Fitting an antibody to ribosomal protein bS6

A lysine stands on a helix of bS6, a protein of the small ribosomal subunit, here from Planctomycetota. Both chains of our starting antibody Fv reach for it, within a site spanning that helix and a neighboring strand. Structures and outcomes alike are computed, not measured: every verdict on binding is a prediction from a modeled interface's score.

The target: MTTTEIRNGKYEAMFLFPQAASADLTAAIDHIKECLSKGDATLCSLVKWDERRLAYDVKGNKRGVYFLTRFTADTRKVKEIERDCRLSEKMLRALIVRNDELTDEQMSNVEAAQRTADEVKLREDAPATSEE

The starting Fv: VH: QVQLTESGPGLVAPSQSLSITCTVSGFSLTSSTVHWVRQPPGKGLEWLVVIWSSGRTYYNSALKSRLSISKDNSKSQVFLKMNSLQTDDTAMYYCARSSAMDYWGQGTTLTVSS VL: DIELTQSPATLSVTPGDSVSLSCRASQSVYMNLHWYQQKSHESPRLLIKYANILASGIPSRFSGSGSGTDFTLSINSVETEDFGMYFCQQDPSNTGTFGGGTKLEIK

Predicted starting complex, target first:
């Protein structure tokens, strides 16, 4: 047993990108992985959730692409992940929520998290994400 | 027109150092990740190192003491350095873009021989 | 360290056959598994990303499946241009490794 076990948390996250990201989804996924790398994260599952017209412009965008993810990360470094997401020129919004109640099976299947994603989906009139 | 092109010395003596450059075009190093991968003659692929768009780096643990990677975003260049070369470092050296490596260079051959 | 084991090492087939290539990870890599083709004297070429997403420009006869530790690359109706080496690669975190490869050759 290592002392690092107490520092890892389980997370769910929604990442919102401009509609243009639909033309190169790999670049968007690569950027998500870049942000996650700051927390020594392991990406457990990812799905492109939806493309939606936003209720109002988000950083000048009328439509967006959502990604839903589950990952583990060093809990002491998640603030750096959130900061990178907030400062990103590629990403519109990020919402990261800790949920240590997820089983390992649930972590690997984010499609079973459809209910969770609906609960954390960004509204177009919502304030900045990661500060909640 | 994403393109990556490796250039290096070709032939190097044992115990010397390798310096290889990956020159990229069609994308920005400030928005994409670059990997180095090598392939000894007749053998499989060995991942060496990644440099993220931020400049953070992660190395193959078996080679970490001999490798360093850096980049110059304004010149669109990524640099691989490997010290203390031995004959079993003879390989084709590739650079590749992204975490799923969607674009690869043509490779540059390094031969380590007296 | 996560090890990837590819099987079989060599697979001899006739054009038109359908085949499956296996990649097994020593521990879960979740969906972080990619497949590459390398023909003789060429650079590797991405076929499948994130277990089951077909890369741009890759024919639909290629497909990927699996998650966790067991992954499969399938080629429906092998064509003469498909012969060569196939590698899997994992990157669930900050580092990545390749499997040893499967050689697909003409019978």
């Amino acid at each position: 047993m290592t002392t690092t076990e107490i520092r890892n948390g389980k997370y769910e996250a929604m990442f919102l990108f401009p509609q243009a990201a639909s033309a190169d989804l790999t670049a968007a996924i690569d950027h998500i992985k870049e942000c996650l790398s700051k927390g020594d994260a392991t990406l457990c599952s990812l799905v492109k959730w939806d493309e939606r017209r936003l209720a109002y412009d988000v950083k000048g965008n009328k439509r967006g692409v959502y990604f839903l993810t589950r990952f583990t990360a060093d809990t002491r470094k998640v603030k750096e992940i959130e900061r990178d997401c907030r400062l990103s020129e590629k990403m519109l919004r990020a919402l990261i929520v800790r949920n240590d109640e997820l089983t390992d099976e649930q972590m690997s299947n984010v499609e079973a998290a459809q209910r969770t994603a609906d609960e954390v989906k960004l509204r177009e009139d919502a304030p900045a994400t990661s500060e909640e | 027109q994403v393109q990556l092109t490796e250039s290096g010395p070709g032939l190097v003596a044992p115990s010397q150092s390798l310096s290889i450059t990956c020159t990229v075009s069609g994308f920005s190093l400030t928005s994409s990740t670059v990997h180095w991968v090598r392939q000894p003659p007749g053998k499989g692929l060995e991942w060496l190192v990644v440099i993220w768009s931020s400049g953070r780096t992660y190395y193959n643990s078996a080679l970490k003491s001999r490798l360093s990677i850096s980049k110059d975003n304004s010149k669109s260049q990524v640099f691989l350095k490997m010290n203390s070369l031995q004959t079993d470092d003879t390989a084709m050296y590739y650079c590749a873009r992204s975490s799923a490596m969607d674009y690869w260079g043509q490779g540059t051959t390094l031969t380590v021989s007296s | 360290d996560i090890e990837l084991t590819q099987s079989p090492a060599t697979l001899s087939v006739t054009p038109g056959d359908s085949v499956s290539l296996s990649c097994r990870a020593s521990q879960s890599v979740y969906m972080n598994l990619h497949w590459y083709q390398q023909k003789s004297h060429e650079s590797p070429r991405l076929l499948i990303k994130y277990a089951n997403i077909l890369a741009s420009g890759i024919p639909s006869r290629f497909s990927g499946s699996g998650s966790g530790t067991d992954f499969t690359l399938s080629i429906n109706s092998v064509e003469t241009e498909d012969f060569g080496m196939y590698f899997c690669q994992q990157d669930p975190s900050n580092t990545g490794t390749f499997g040893g490869g499967t050689k697909l050759e003409i019978k």

Numbering is sequential along each chain. The lysine is target K33. Broadly, the heavy chain faces the helix around D30, E34 and S37, while the light chain also covers the strand from T42 to S45. Each mutant is built on the current lead and compared with it.

Problem: What does heavy-chain S32Y do in CDR-H1?

Solution: It is predicted to bind more tightly. The serine has no steady contact, whereas tyrosine lies against target T26 and A27 and hydrogen-bonds to D24. The larger side chain probably covers surface that serine cannot reach. This mutant becomes the current lead.

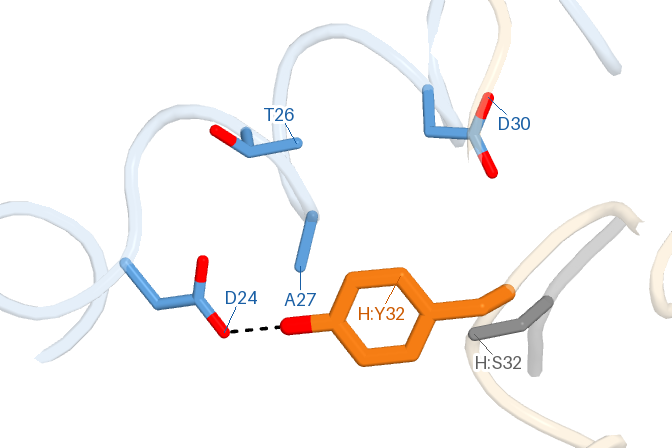
Heavy-chain S32Y near target D24, T26 and A27, with the old side chain gray, the new one orange and target residues blue. These views use one predicted model apiece and draw its polar contacts as dashes; the discussion ignores those that don't recur across predictions.

Problem: How does light-chain Y30E fare in CDR-L1?

Solution: It is a large predicted loss. Tyrosine rests on target T42, C44 and S108, but glutamate keeps only C44. A flexible, charged side chain seems a poor replacement for a broad ring on this uncharged patch.

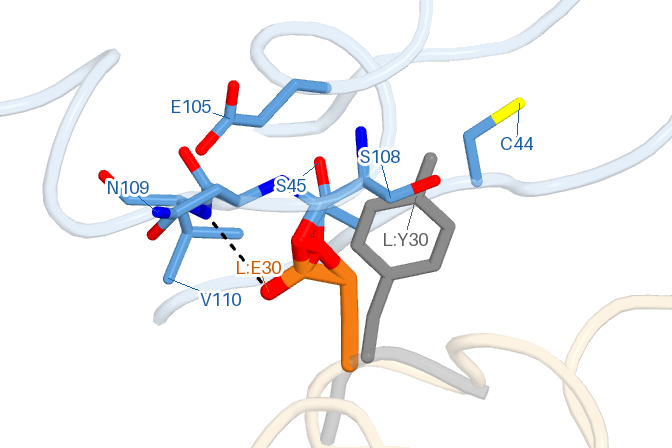
Light-chain Y30E near target C44, S45 and S108.

Problem: What follows from light-chain N94D in CDR-L3?

Solution: The mutant is a poorer predicted binder. Asparagine touches target S37 and hydrogen-bonds to D40, while aspartate only grazes D40. The likely reason is that an amide can donate a hydrogen bond to that acid, whereas another carboxylate repels it.

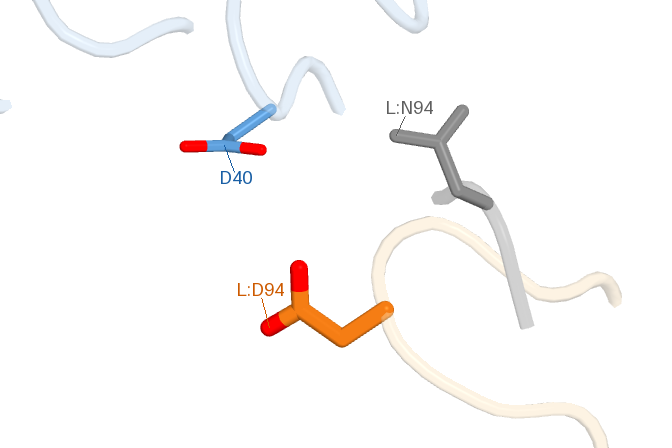
Light-chain N94D beside target D40.

Problem: What happens when heavy-chain Y32F removes the tyrosine's hydroxyl?

Solution: Predicted binding is about the same. The hydrogen bond to target D24 disappears, but the ring still covers T26 and A27, suggesting that packing supplies most of the benefit. The current lead keeps tyrosine.

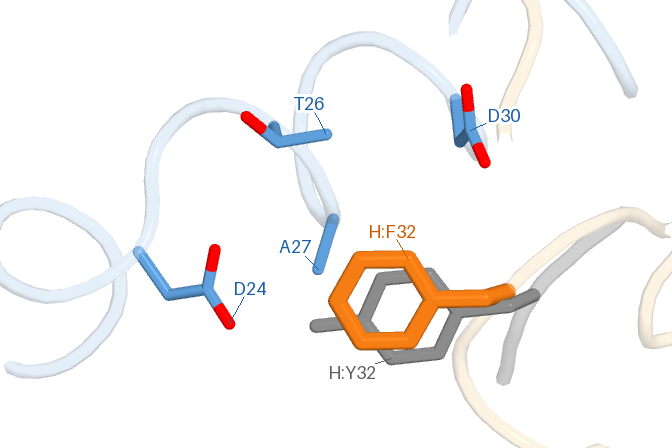
Heavy-chain Y32F near target D24, T26 and A27.

Problem: How do heavy-chain S53Y and S54A perform together in CDR-H2?

Solution: The pair is predicted to bind much more weakly. Both serines hydrogen-bond to target E34. Afterward, tyrosine merely leans on it and alanine has no lasting contact, while light-chain P92 and S93 also lose their backbone partners. Stripping donors from the glutamate is a plausible cause, though the substitutions cannot be judged separately.

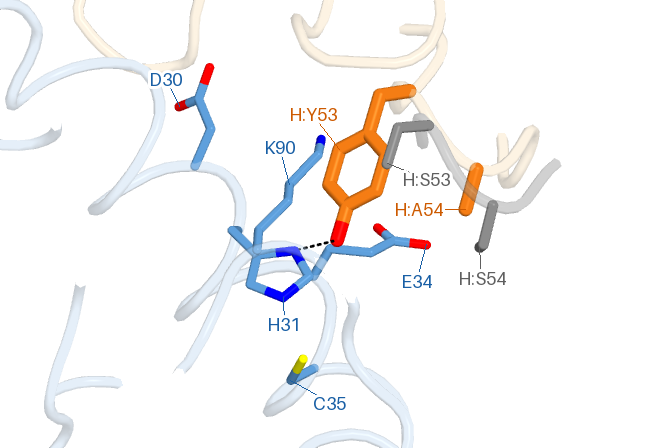
Heavy-chain S53Y and S54A near target H31, E34 and K90.

Problem: What comes of pairing heavy-chain T33H with light-chain D91E?

Solution: The result is inferior by the score. Heavy-chain position 33 trades a backbone hydrogen bond to target D30 for packing. Light-chain E91 retains the salt bridge to target K33 but loses the backbone bond to it, and neighboring P92 lets go of target L43. Either longer side chain may disturb its loop's fit.

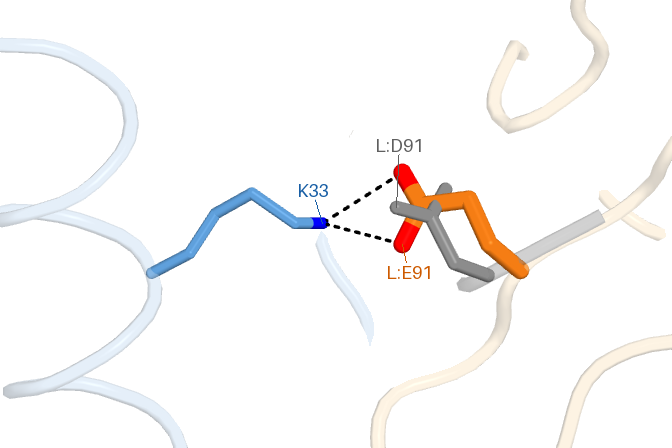
Light-chain D91E beside target K33.

Problem: What is the effect of heavy-chain S53D?

Solution: It is predicted to diminish binding. Serine's hydrogen bond to target E34 gives way to a close encounter between negative charges, and heavy-chain S54 loses its backbone bond to E34 too. That glutamate appears to favor donors around it.

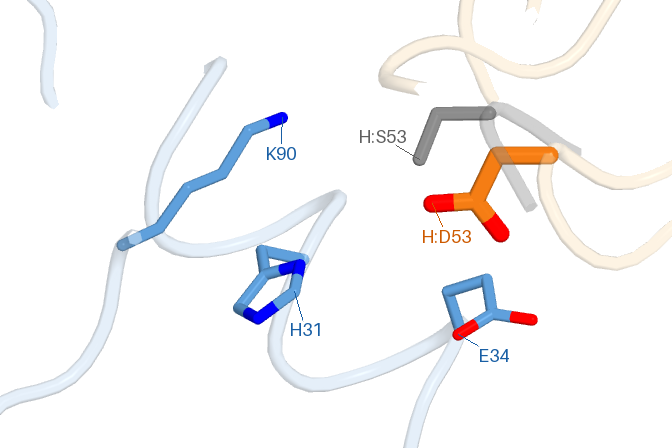
Heavy-chain S53D near target H31, E34 and K90.

Problem: How does the Fv respond to heavy-chain W52D with R97L?

Solution: Predicted binding falls sharply, and the pose shifts. Tryptophan spans target K33, E34 and S37, but aspartate touches only the like-charged E34, which heavy-chain S54 releases. In CDR-H3, arginine's faint contact with target T26 vanishes with leucine. Losing the ring and adding repulsion looks the likelier cause, although R97L may contribute.

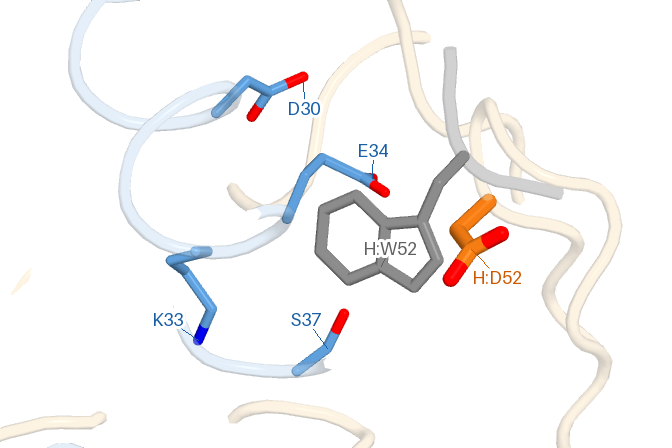
Heavy-chain W52D near target K33, E34 and S37.

Problem: What about a small hydrophobic residue, light-chain Y30V?

Solution: This is a much poorer predicted binder. Like glutamate, valine holds on to target C44 and gives up T42 and S108. Since charged and nonpolar replacements fare alike, the ring's size and shape are probably what count.

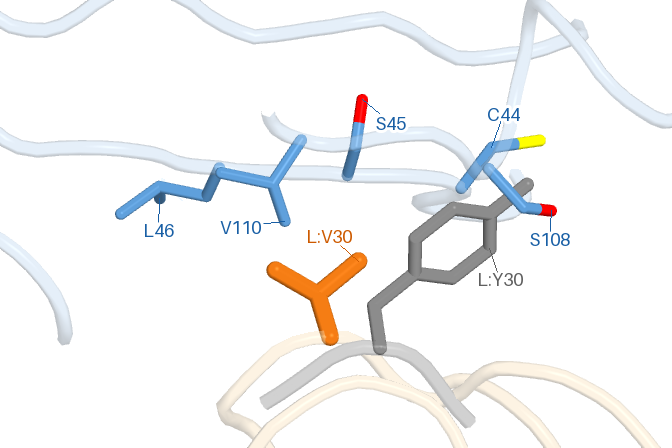
Light-chain Y30V near target C44, S45 and S108.

Problem: What do light-chain P92I and N94L do to CDR-L3?

Solution: They bring a predicted loss. Proline's backbone hydrogen-bonds to that of target L43, while isoleucine instead touches T42. Leucine keeps neither asparagine's contact with target S37 nor its bond to D40, and light-chain S93 releases target A41. The loop seems better served by its hydrogen bonds than by added hydrophobic bulk.

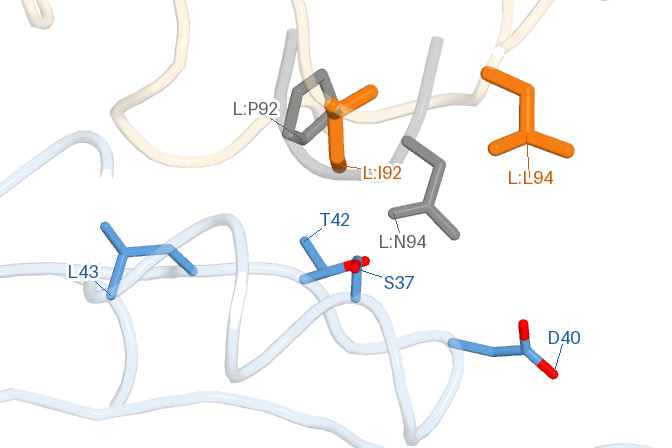
Light-chain P92I and N94L near target S37, D40, T42 and L43.

Problem: How does light-chain M31F with D91N turn out?

Solution: The mutant is superior by the score and becomes the current lead. In the previous lead, methionine only brushes target C44, but phenylalanine lies along L43, C44, S45 and L46. Asparagine keeps the backbone bond to target K33 without the salt bridge, and light-chain N32 regains a bond to that lysine. The wider packing may explain the gain, but neither substitution is tested alone.

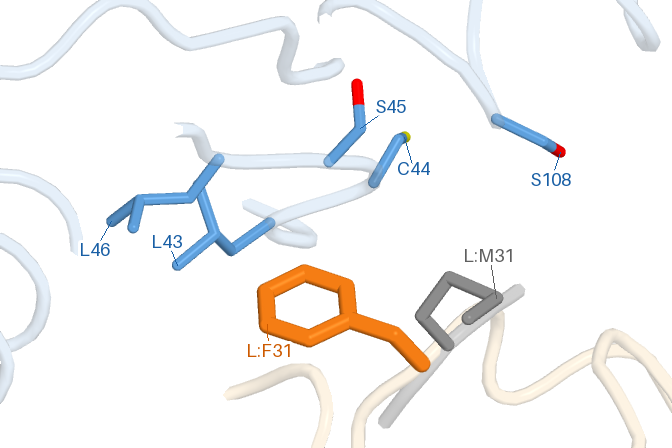
Light-chain M31F near target L43, C44, S45 and L46.

Problem: Where do heavy-chain T33L and light-chain Y50L take the design?

Solution: Together they are predicted to bind more weakly. Threonine packs against target D30 and hydrogen-bonds to it, whereas leucine scarcely reaches it. In CDR-L2, tyrosine rests on target I29, a contact its replacement loses. Either loss could account for the result.

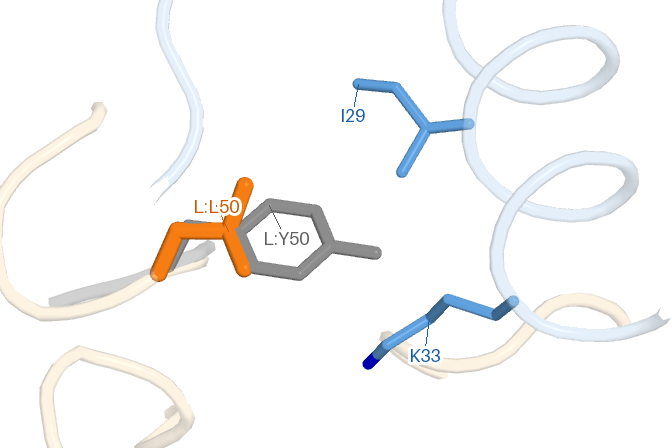
Light-chain Y50L near target I29 and K33.

Problem: How does light-chain Y30V behave with F31 now beside it?

Solution: It is again a large predicted loss. Valine touches target C44, S45 and S108 this time, but still misses tyrosine's contact with T42, and light-chain N94 loses a bond to the target S37 backbone. The neighboring ring apparently cannot compensate.

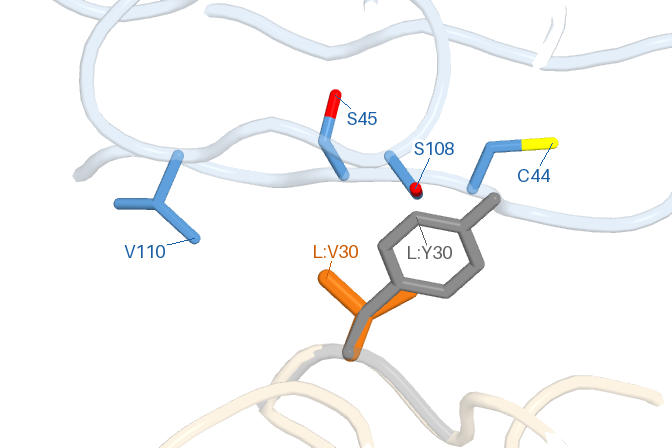
Light-chain Y30V near target C44, S45, S108 and V110.

Problem: What does heavy-chain W52Y change?

Solution: Predicted binding is essentially unchanged. Tryptophan here covers target D30, K33 and E34, while tyrosine covers E34 and S37, and heavy-chain S53 adds a backbone bond to E34. Either ring seems adequate, and the current lead stays as it is.

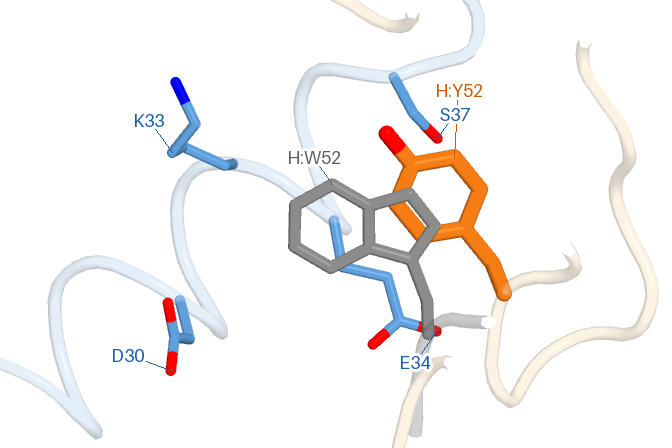
Heavy-chain W52Y near target D30, K33, E34 and S37.

Problem: What happens when heavy-chain W52Y is combined with S98R?

Solution: The combination is predicted to boost binding, and both substitutions enter the current lead. Tyrosine sits as it does in the single mutant. In CDR-H3, serine hardly reaches target T26 and D30, but arginine hydrogen-bonds to T26 and forms a salt bridge with D30, though heavy-chain S99 loses its own bond to D30. Because W52Y alone is neutral, the long, positive arginine probably supplies the gain.

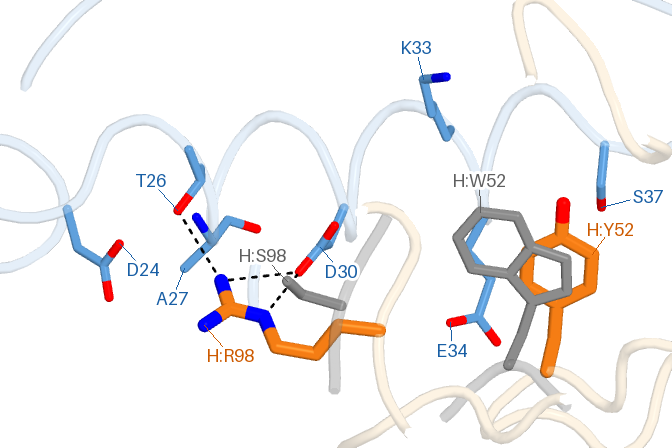
Heavy-chain W52Y and S98R near target T26, D30, E34 and S37.

Problem: What is the result of heavy-chain S53T with light-chain F31A?

Solution: The mutant is far inferior by the score. Threonine preserves serine's hydrogen bonds to target E34 and adds packing. Alanine, however, barely meets target C44, where phenylalanine covers L43, C44 and S45. The missing ring is the likelier cause, though S53T is not tested alone.

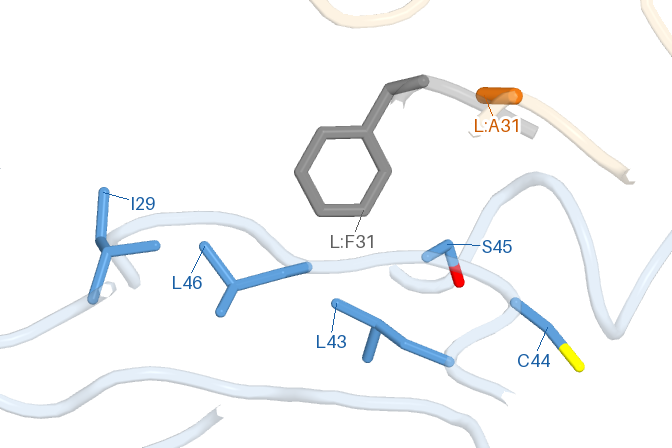
Light-chain F31A near target L43, C44, S45 and L46.

Problem: How does heavy-chain S99K fare next to R98?

Solution: It is a poorer predicted binder. Serine lightly touches target D30 and K33. With lysine the Fv adopts a different pose, in which the new side chain meets target D40 and hydrogen-bonds to T42. A long cation may not fit near K33, but contacts from so different a pose cannot establish the cause.

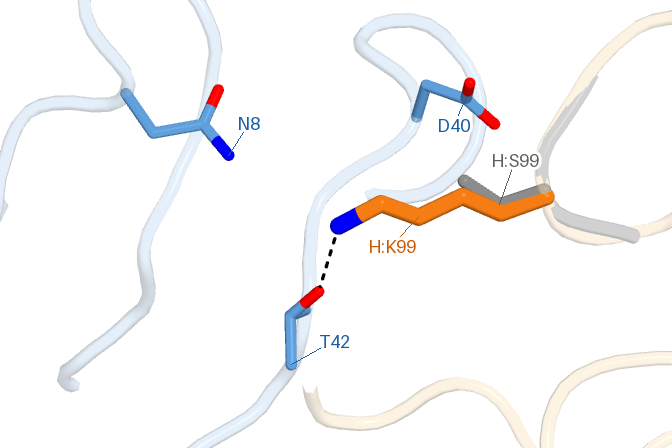
Heavy-chain S99K near target N8, D40 and T42.

The best design overall carries heavy-chain S32Y, W52Y and S98R with light-chain M31F and D91N. It is predicted to bind far more tightly than the starting Fv, and its interface is modeled with confidence.

Its sequence: VH: QVQLTESGPGLVAPSQSLSITCTVSGFSLTSYTVHWVRQPPGKGLEWLVVIYSSGRTYYNSALKSRLSISKDNSKSQVFLKMNSLQTDDTAMYYCARRSAMDYWGQGTTLTVSS VL: DIELTQSPATLSVTPGDSVSLSCRASQSVYFNLHWYQQKSHESPRLLIKYANILASGIPSRFSGSGSGTDFTLSINSVETEDFGMYFCQQNPSNTGTFGGGTKLEIK

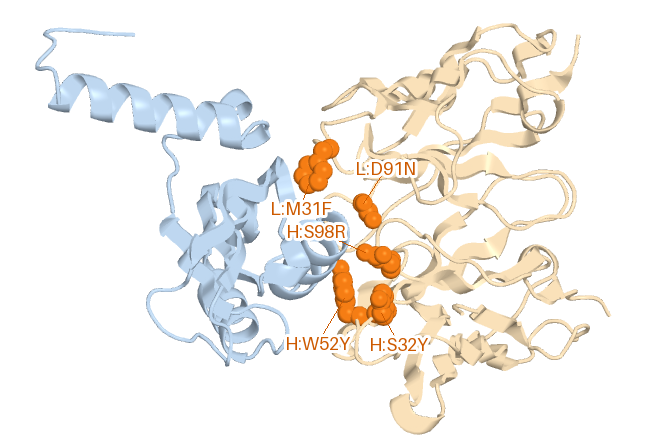
The final complex, with the target pale blue, the binder pale orange and side chains that differ from the start as orange spheres.

Along the target's strand, the predictions favor aromatic rings: light-chain Y30 over T42, C44 and nearby S108, and light-chain F31 over L43 to S45. Every mutant that removes either ring suffers a large predicted loss. Beside them, they favor a CDR-L3 that keeps its hydrogen bonds, with light-chain P92 and S93 meeting the target backbone and N94 retaining its amide. Target K33 can be held by light-chain N32 and N91 without a salt bridge.

Along the helix, they favor partners suited to its acids: heavy-chain R98 for target D30, and small hydroxyl-bearing residues at heavy-chain 53 and 54 for E34. Heavy-chain 52 accepts tryptophan or tyrosine. A ring at heavy-chain 32 helps when introduced, although it is not among the final model's main contacts. With less certainty, heavy-chain T33 and light-chain Y50 are worth keeping. The predictions disfavor new negative charge beside target E34 or D40, leucine or isoleucine in place of CDR-L3's hydrogen-bonding residues, and lysine at heavy-chain 99.